# Tuning a minibinder against a Lactococcus lipoyl-binding domain

The target is a lipoyl-binding domain-containing protein from Lactococcus.

Target sequence: MLNEKNRFFIIENLLGDIKTTSNDNKISVLYKETRLVGCRIFLSKIVGFVHFKYKLSKGLTLSQGDYLLYIEELKILNDIFMEESGKVEAIYVEEGQFVMYGTPLVLIRVK

Starting binder: SLIEKLEEIIDIMIMIAKSIKKGLKYIRKKPSKQMIKAVRQQIEFFKILVDKAQKIFEEIEKQQ

In silico complex, binder last:
């Protein structure tokens, strides 16, 4: 398991040639296509605290539009939804965790 | 191009700086170890981006 410094360093390297941002109409997350085949990483776009409404675990399959998590920013709840169907490959955050711009949230396999 | 790559890094640096400033507002209100750690890591990431930006600019200079 990677420590937080290595996570930021790895994400920074992955951002070097990212062509796809999925819909960012929600102000709270960036979607990046990774160099990992068929995987996309959800990154926080805002500063706040992560909360789960439903249990999220590795291996869970979610459909387009399904609820993922929310980020509380100054009493505003910013919901994050799946942009397309996919399977949870990794969860980088815990309930109540403080997150900032670019903090990794979840890794989703969409292919 | 190298100029486009540098601009992307600068844009990310701007967002990280705004993020750090907002994190400091949270710390000012009610500090916590996780908030302080997160801001420290963002500052370290910012340093890495400065180094990358400098290297790209040096490469631009070489191609002039």
């Amino acid at each position: 398991m990677l420590n937080e410094k290595n996570r930021f360093f790895i994400i920074e390297n992955l951002l070097g040639d990212i062509k796809t941002t999925s819909n960012d109409n929600k102000i709270s997350v960036l979607y990046k296509e990774t160099r990992l085949v068929g995987c996309r990483i959800f990154l926080s776009k805002i500063v706040g605290f992560v909360h789960f409404k439903y249990k999220l675990s590795k291996g869970l399959t979610l459909s387009q539009g399904d609820y993922l998590l929310y980020i509380e920013e100054l009493k505003i709840l910013n919901d994050i939804f799946m942009e397309e169907s996919g399977k949870v490959e990794a969860i980088y955050v815990e309930e109540g965790q403080f997150v900032m711009y670019g903090t990794p949230l979840v890794l989703i396999r969409v292919k | 191009s190298l100029i486009e790559k540098l601009e992307e890094i600068i844009d990310i640096m701007i967002m990280i700086a705004k993020s750090i400033k907002k994190g400091l507002k949270y710390i000012r209100k009610k500090p916590s170890k996780q908030m302080i750690k997160a801001v420290r890591q963002q500052i370290e990431f910012f340093k890495i981006l400065v180094d990358k930006a400098q290297k790209i600019f040096e490469e631009i200079e070489k191609q002039q």

Every structure and binding effect here comes from computational prediction, and none has been measured.

## 1. Ser19His + Gln41Glu

What's the binding verdict on Ser19His + Gln41Glu? Much weaker predicted binding, with no reliable placement on the target. In the starting binder, Ser19 on helix 1 nestles against target Tyr101 and hydrogen-bonds to its backbone, while Gln41 on helix 2 hydrogen-bonds to target Glu4 and touches Phe8. Histidine may be too bulky, or glutamate may repel Glu4. The starting sequence remains our working design.

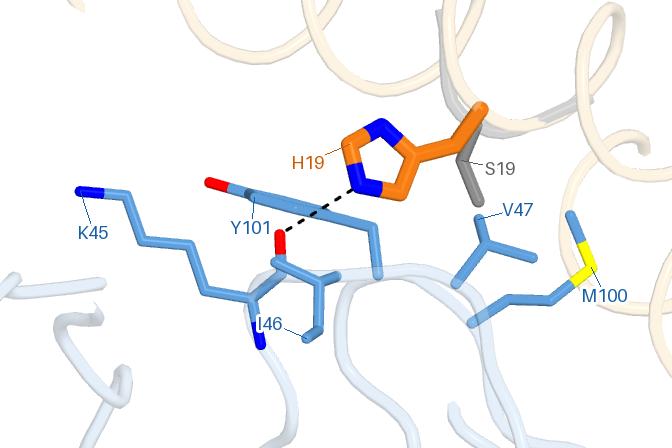
Ser19His beside target Val47, Met100 and Tyr101, with the old side chain gray, the new one orange and target residues blue. Dashes in these pictures mark polar contacts in a single prediction; the text follows the consensus of the predictions, so the two can differ.

## 2. Ile9Val + Gln42Glu

Is Ile9Val + Gln42Glu neutral for binding? No, it's predicted to be beneficial, and both substitutions enter the working design. Val9 on helix 1 meets target Leu15, where isoleucine had no stable partner. Glu42 on helix 2, shaped like glutamine, keeps the contact with target Met100 and the hydrogen bond to Tyr101's backbone. Either substitution could be responsible.

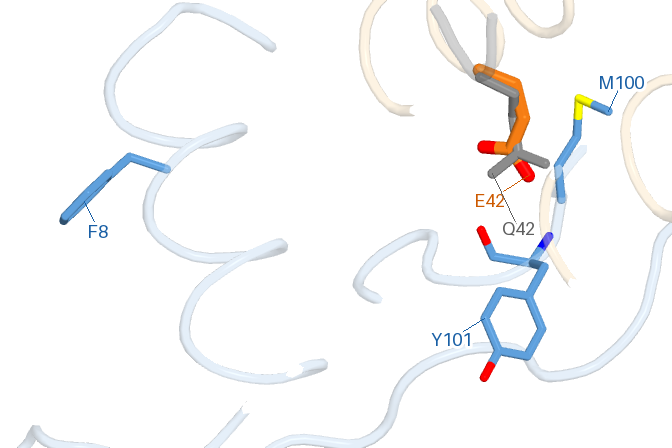
Gln42Glu with target Phe8, Met100 and Tyr101.

## 3. Tyr26Trp + Glu42Asp

Would you expect Tyr26Trp + Glu42Asp to help the binder engage? No, the prediction is far worse, so we drop it. Tyr26 on helix 1 lies against target Val47, Phe49, Leu74 and Phe98, its hydroxyl suited to the hydrogen bond it makes with Leu74's backbone. Tryptophan loses that bond and Val47, touching Glu73 instead. The shorter Asp42 gives up its bond to Tyr101, while binder Gln34 picks up target Gln97.

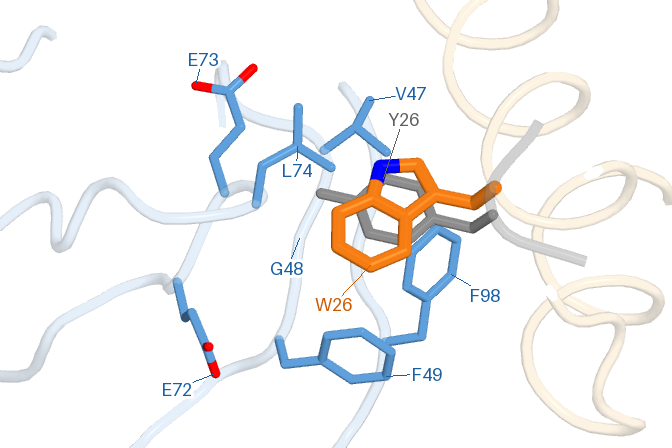
Tyr26Trp among target Val47, Phe49, Glu73, Leu74 and Phe98.

## 4. Tyr26Leu + Glu42His

Which way does Tyr26Leu + Glu42His shift affinity? Downward, by prediction, and the working design stands. Leu26 reaches only target Leu74 and Phe98, with no hydrogen bond. Elsewhere, binder Val9 leaves target Leu15 and binder Gln34 meets target Gln97. Since His42 preserves glutamate's contacts, the missing tyrosine is the likelier cause: hydrophobicity alone seems insufficient there.

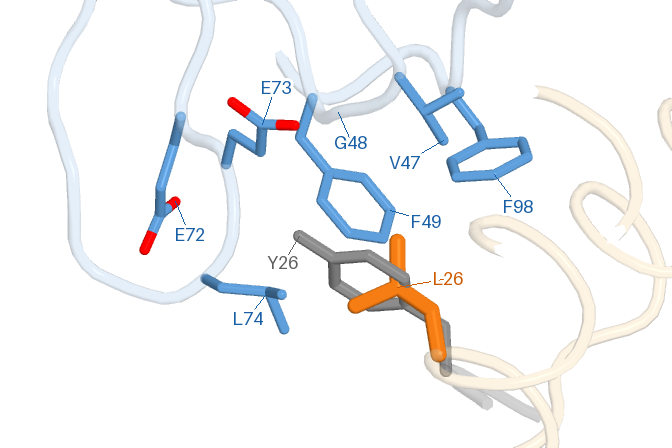
Tyr26Leu with target Val47, Phe49, Leu74 and Phe98.

## 5. Ser19Phe + Gln41Trp

What's the verdict on Ser19Phe + Gln41Trp? Far weaker computed binding and no dependable pose, so we discard it. Binder Gln41 only grazes target Leu2 in the working design, whereas Ser19 sits against target Tyr101. A ring may not fit in serine's place, though the large tryptophan could also interfere.

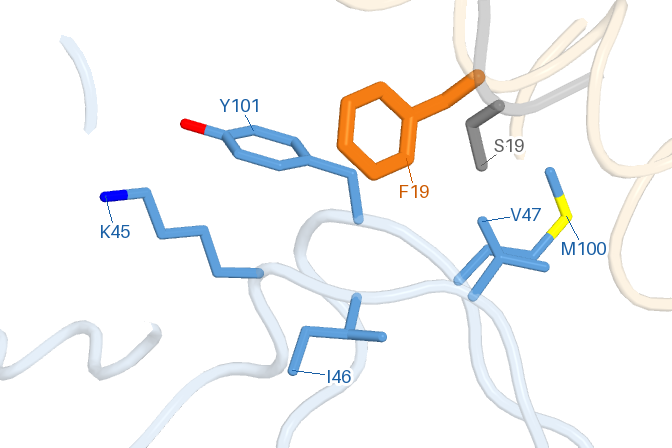
Ser19Phe near target Val47, Met100 and Tyr101.

## 6. Met35Phe + Glu42Lys

Is Met35Phe + Glu42Lys a neutral change? No, it's predicted to be severely detrimental, leaving no trustworthy complex, and is rejected. Flexible Met35 on helix 2 rests on target Phe49 and Phe98, where a rigid ring might fit poorly. Lys42 also reverses the binder's charge beside target Met100 and Tyr101. We cannot separate these effects.

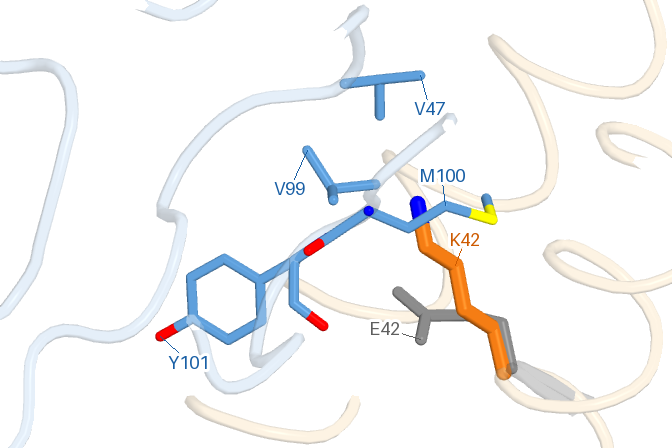
Glu42Lys, overlaid on the working design's pose, with target Val47, Val99, Met100 and Tyr101.

## 7. Val9Ile + Ser19Ala

Should Val9Ile + Ser19Ala help engagement? No, modelled engagement seems unaffected, and we retain Val9 and Ser19. Ile9 touches target Leu15 as valine does. Ala19 stays against target Tyr101 without the hydrogen bond, and binder Val39 loses target Met100. This suggests that smallness matters more than the hydroxyl at position 19.

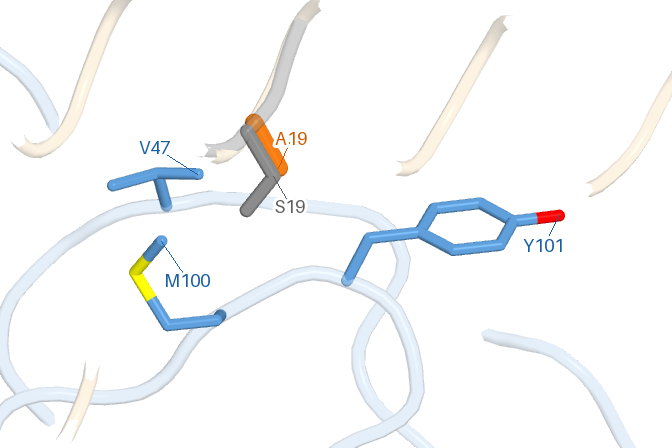
Ser19Ala beside target Val47, Met100 and Tyr101.

## 8. Glu8Lys + Phe45Ile

Where does Glu8Lys + Phe45Ile send affinity? Upward, the prediction says, and this mutant becomes the working design. Glu8 on helix 1 only brushed target Leu15; lysine lies against it and hydrogen-bonds to the backbone of Leu15 and Gly16, as its long chain and terminal amine allow. On helix 2, Ile45 keeps phenylalanine's contacts with target Ile10 and Ile11 but trades Leu14 for Arg7. Binder Ile48 also reaches Arg7, while Val9 slips off Leu15. The gain belongs to the pair.

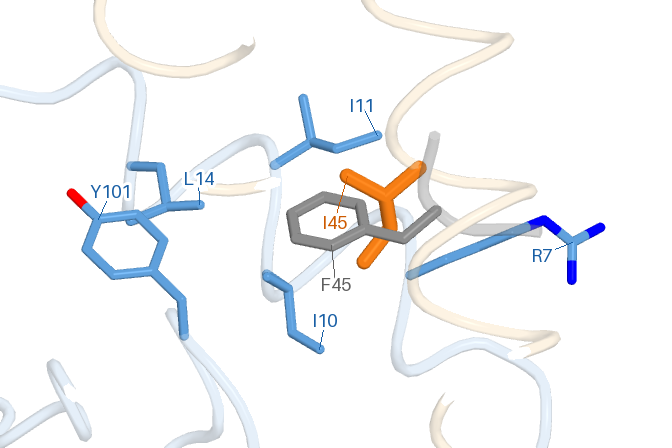
Phe45Ile with target Arg7, Ile10, Ile11 and Leu14.

## 9. Val9Leu + Ser19Phe

How does binding fare with Val9Leu + Ser19Phe? It's predicted to be much weaker, with no credible pose, so we move on without it. Binder Val9 hardly contacts target Leu15, and leucine is a conservative replacement. Suspicion again falls on the ring at 19, which probably crowds the spot beside target Tyr101.

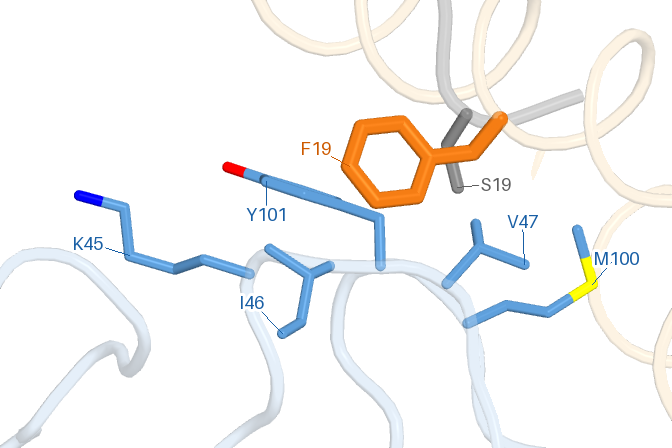
Ser19Phe next to target Val47, Met100 and Tyr101.

## 10. Lys22Val + Tyr26Asn

Is Lys22Val + Tyr26Asn neutral? No, it's computed to be highly detrimental, with no reliable docking, and is set aside. Lys22 on helix 1 lies on target Val47 and forms a salt bridge with Glu73, which valine cannot do. Tyr26 here hydrogen-bonds to the backbones of target Val47 and Leu74, and asparagine is probably too short and polar to replace it in this hydrophobic patch.

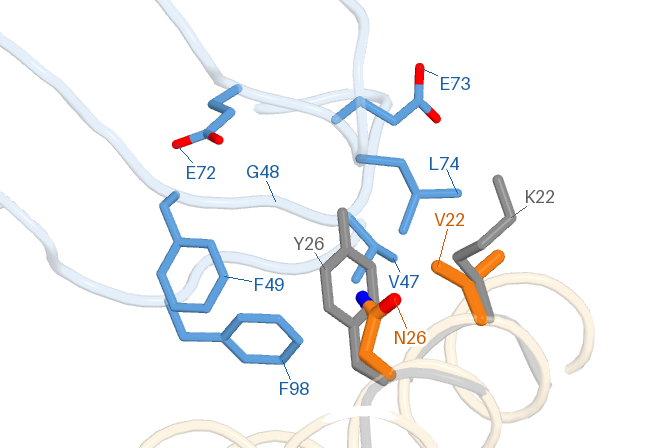
Tyr26Asn and Lys22Val, overlaid on the working design's pose, with target Val47, Phe49, Glu73, Leu74 and Phe98.

## 11. Glu42Ser + Gln63Ala

Would you expect Glu42Ser + Gln63Ala to help? Yes, it's predicted to, and both substitutions are carried forward. Ser42 loses the hydrogen bond to target Tyr101 and only skims Met100, so that bond appears dispensable. Position 63, at the end of helix 2, has no lasting target contact before or after. Binder Leu49 now meets target Ile11, but the contacts don't readily explain the gain.

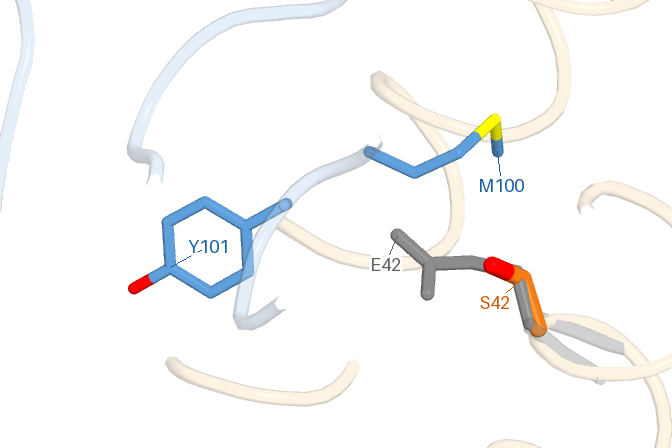
Glu42Ser beside target Met100 and Tyr101.

## 12. Lys8Glu + Gln41Glu

In which direction does Lys8Glu + Gln41Glu move affinity? Predicted affinity drops, so we keep the working design. Binder Lys8 lies on target Leu15, hydrogen-bonds to its backbone and now forms a salt bridge with Asp17. Glutamate merely brushes this loop, plausibly repelled by Asp17. Glu41 also loses target Leu2, and binder Val39 loses Met100, so the charge reversal may not act alone.

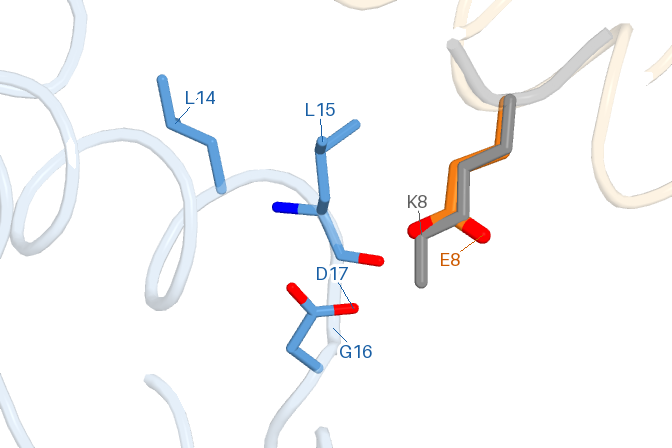
Lys8Glu with target Leu14, Leu15, Gly16 and Asp17.

## 13. Met15Leu + Met35Gln

What's the binding verdict on Met15Leu + Met35Gln? Much weaker in the prediction, and neither is adopted. Leu15 on the binder's helix 1 still touches target Tyr101. Gln35 keeps target Phe98 but loses Phe49, and neighboring Gln34 loses its hydrogen bond to the backbone of target Gly96. A polar amide probably suits this aromatic surface less well than methionine.

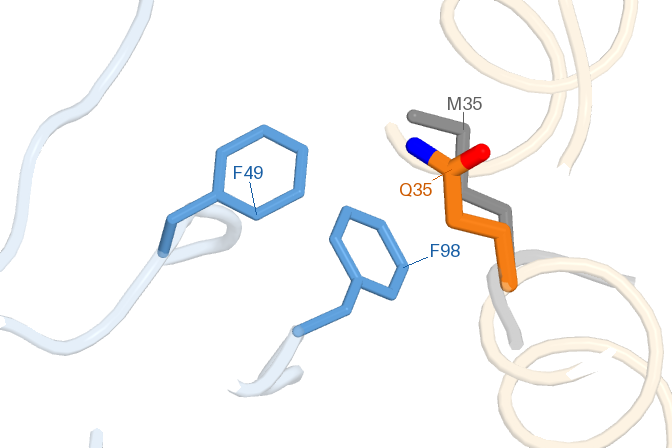
Met35Gln with target Phe49 and Phe98.

## 14. Tyr26Trp + Lys37Glu

Is Tyr26Trp + Lys37Glu neutral for binding? No, it's predicted to be detrimental, and the working design holds. Trp26 again trades target Val47 for Glu73 and lacks tyrosine's backbone hydrogen bonds. On helix 2, Glu37 gives up lysine's contact with target Met1, Val39 leaves Met100, and Glu44 loses its salt bridge with target Arg7. The recurring losses at 26 suggest that a larger ring cannot replace the hydroxyl.

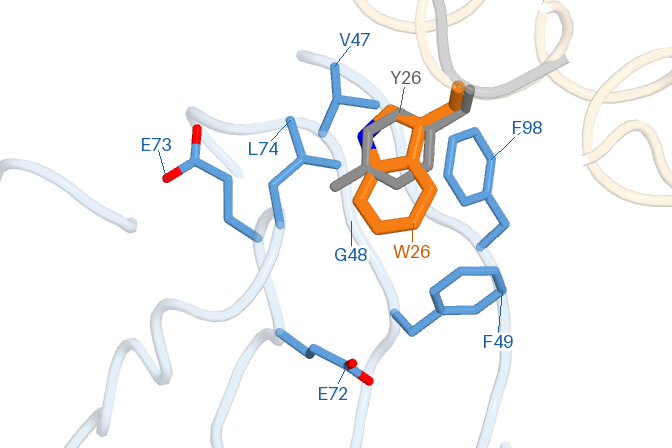
Tyr26Trp against target Val47, Phe49, Glu73, Leu74 and Phe98.

## 15. Ala38Val + Glu44His

Should Ala38Val + Glu44His help the binder engage? No, it's predicted to hinder engagement greatly, so we decline it. On helix 2, Val38 touches target Phe98 and Met100 as alanine does, yet binder Gln34 loses its bond to target Gly96, perhaps because the extra bulk nudges the helix. His44 stays against target Arg7 but cannot supply glutamate's salt bridge.

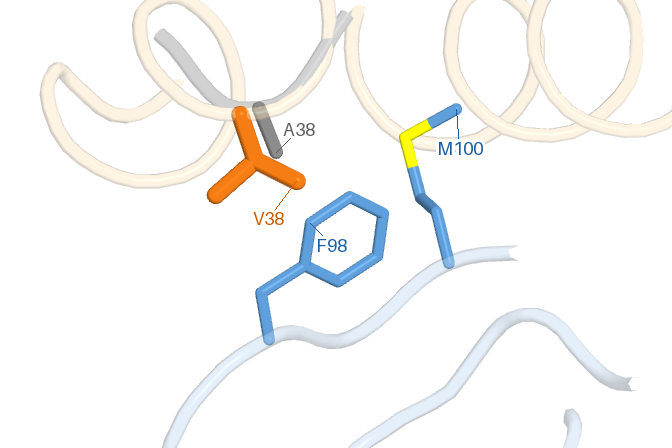
Ala38Val with target Phe98 and Met100.

## 16. Ile20Phe + Lys52Leu

Which way does Ile20Phe + Lys52Leu shift affinity? Sharply downward, by prediction, with no convincing pose, and it is not kept. Ile20 on helix 1 only grazes target Met100, and Lys52 on helix 2 rests on target Leu15. Phenylalanine might disturb packing between the helices, but these modest contacts don't explain so large a loss.

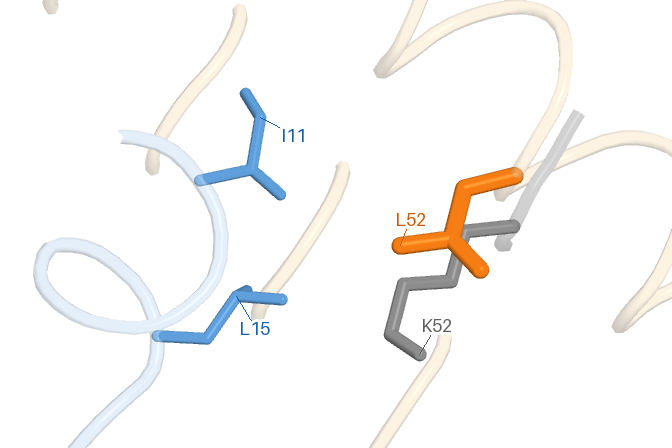
Lys52Leu near target Ile11 and Leu15.

## What this target wants

The best design is mutant 11, carrying Glu8Lys + Ile9Val + Gln42Ser + Phe45Ile + Gln63Ala. Its modelled interface is confident, and its predicted binding is far better than the starting binder's.

Final binder: SLIEKLEKVIDIMIMIAKSIKKGLKYIRKKPSKQMIKAVRQSIEIFKILVDKAQKIFEEIEKAQ

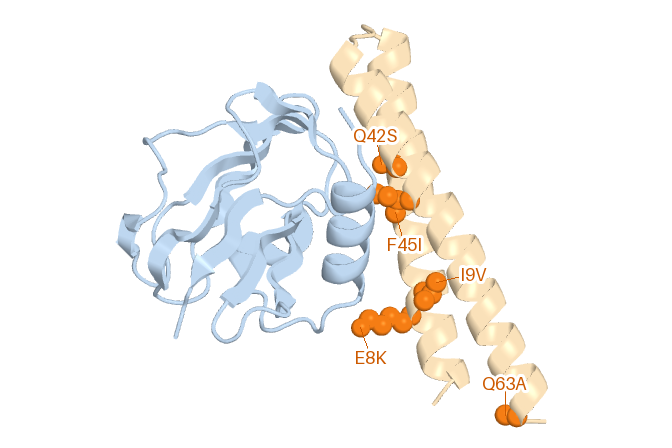
The final complex, with the target pale blue, the binder pale orange and side chains that differ from the start as orange spheres.

Because substitutions came in pairs, preferences at single positions are inferences. On binder helix 1, the predictions favor tyrosine at 26, combining a ring for target Val47, Phe49, Leu74 and Phe98 with a hydroxyl for the backbone. They favor a small residue at 19, beside Met15 and Ile16 on target Tyr101, and lysines at 8 and 22, facing target Asp17 and Glu73.

On helix 2, they favor flexible, nonpolar Met35 and small Ala38 against target Phe98, with Gln34 bonding to the nearby backbone. Glu44 pairs with target Arg7, while aliphatic Ile45, Ile48 and Leu49 cover the target helix around Ile11. Position 42 can be small and needs no hydrogen bond.

The predictions argue against rings at 19, replacing Tyr26 or Met35, added bulk at 38, glutamate at 8 or 41, and giving up the salt bridges.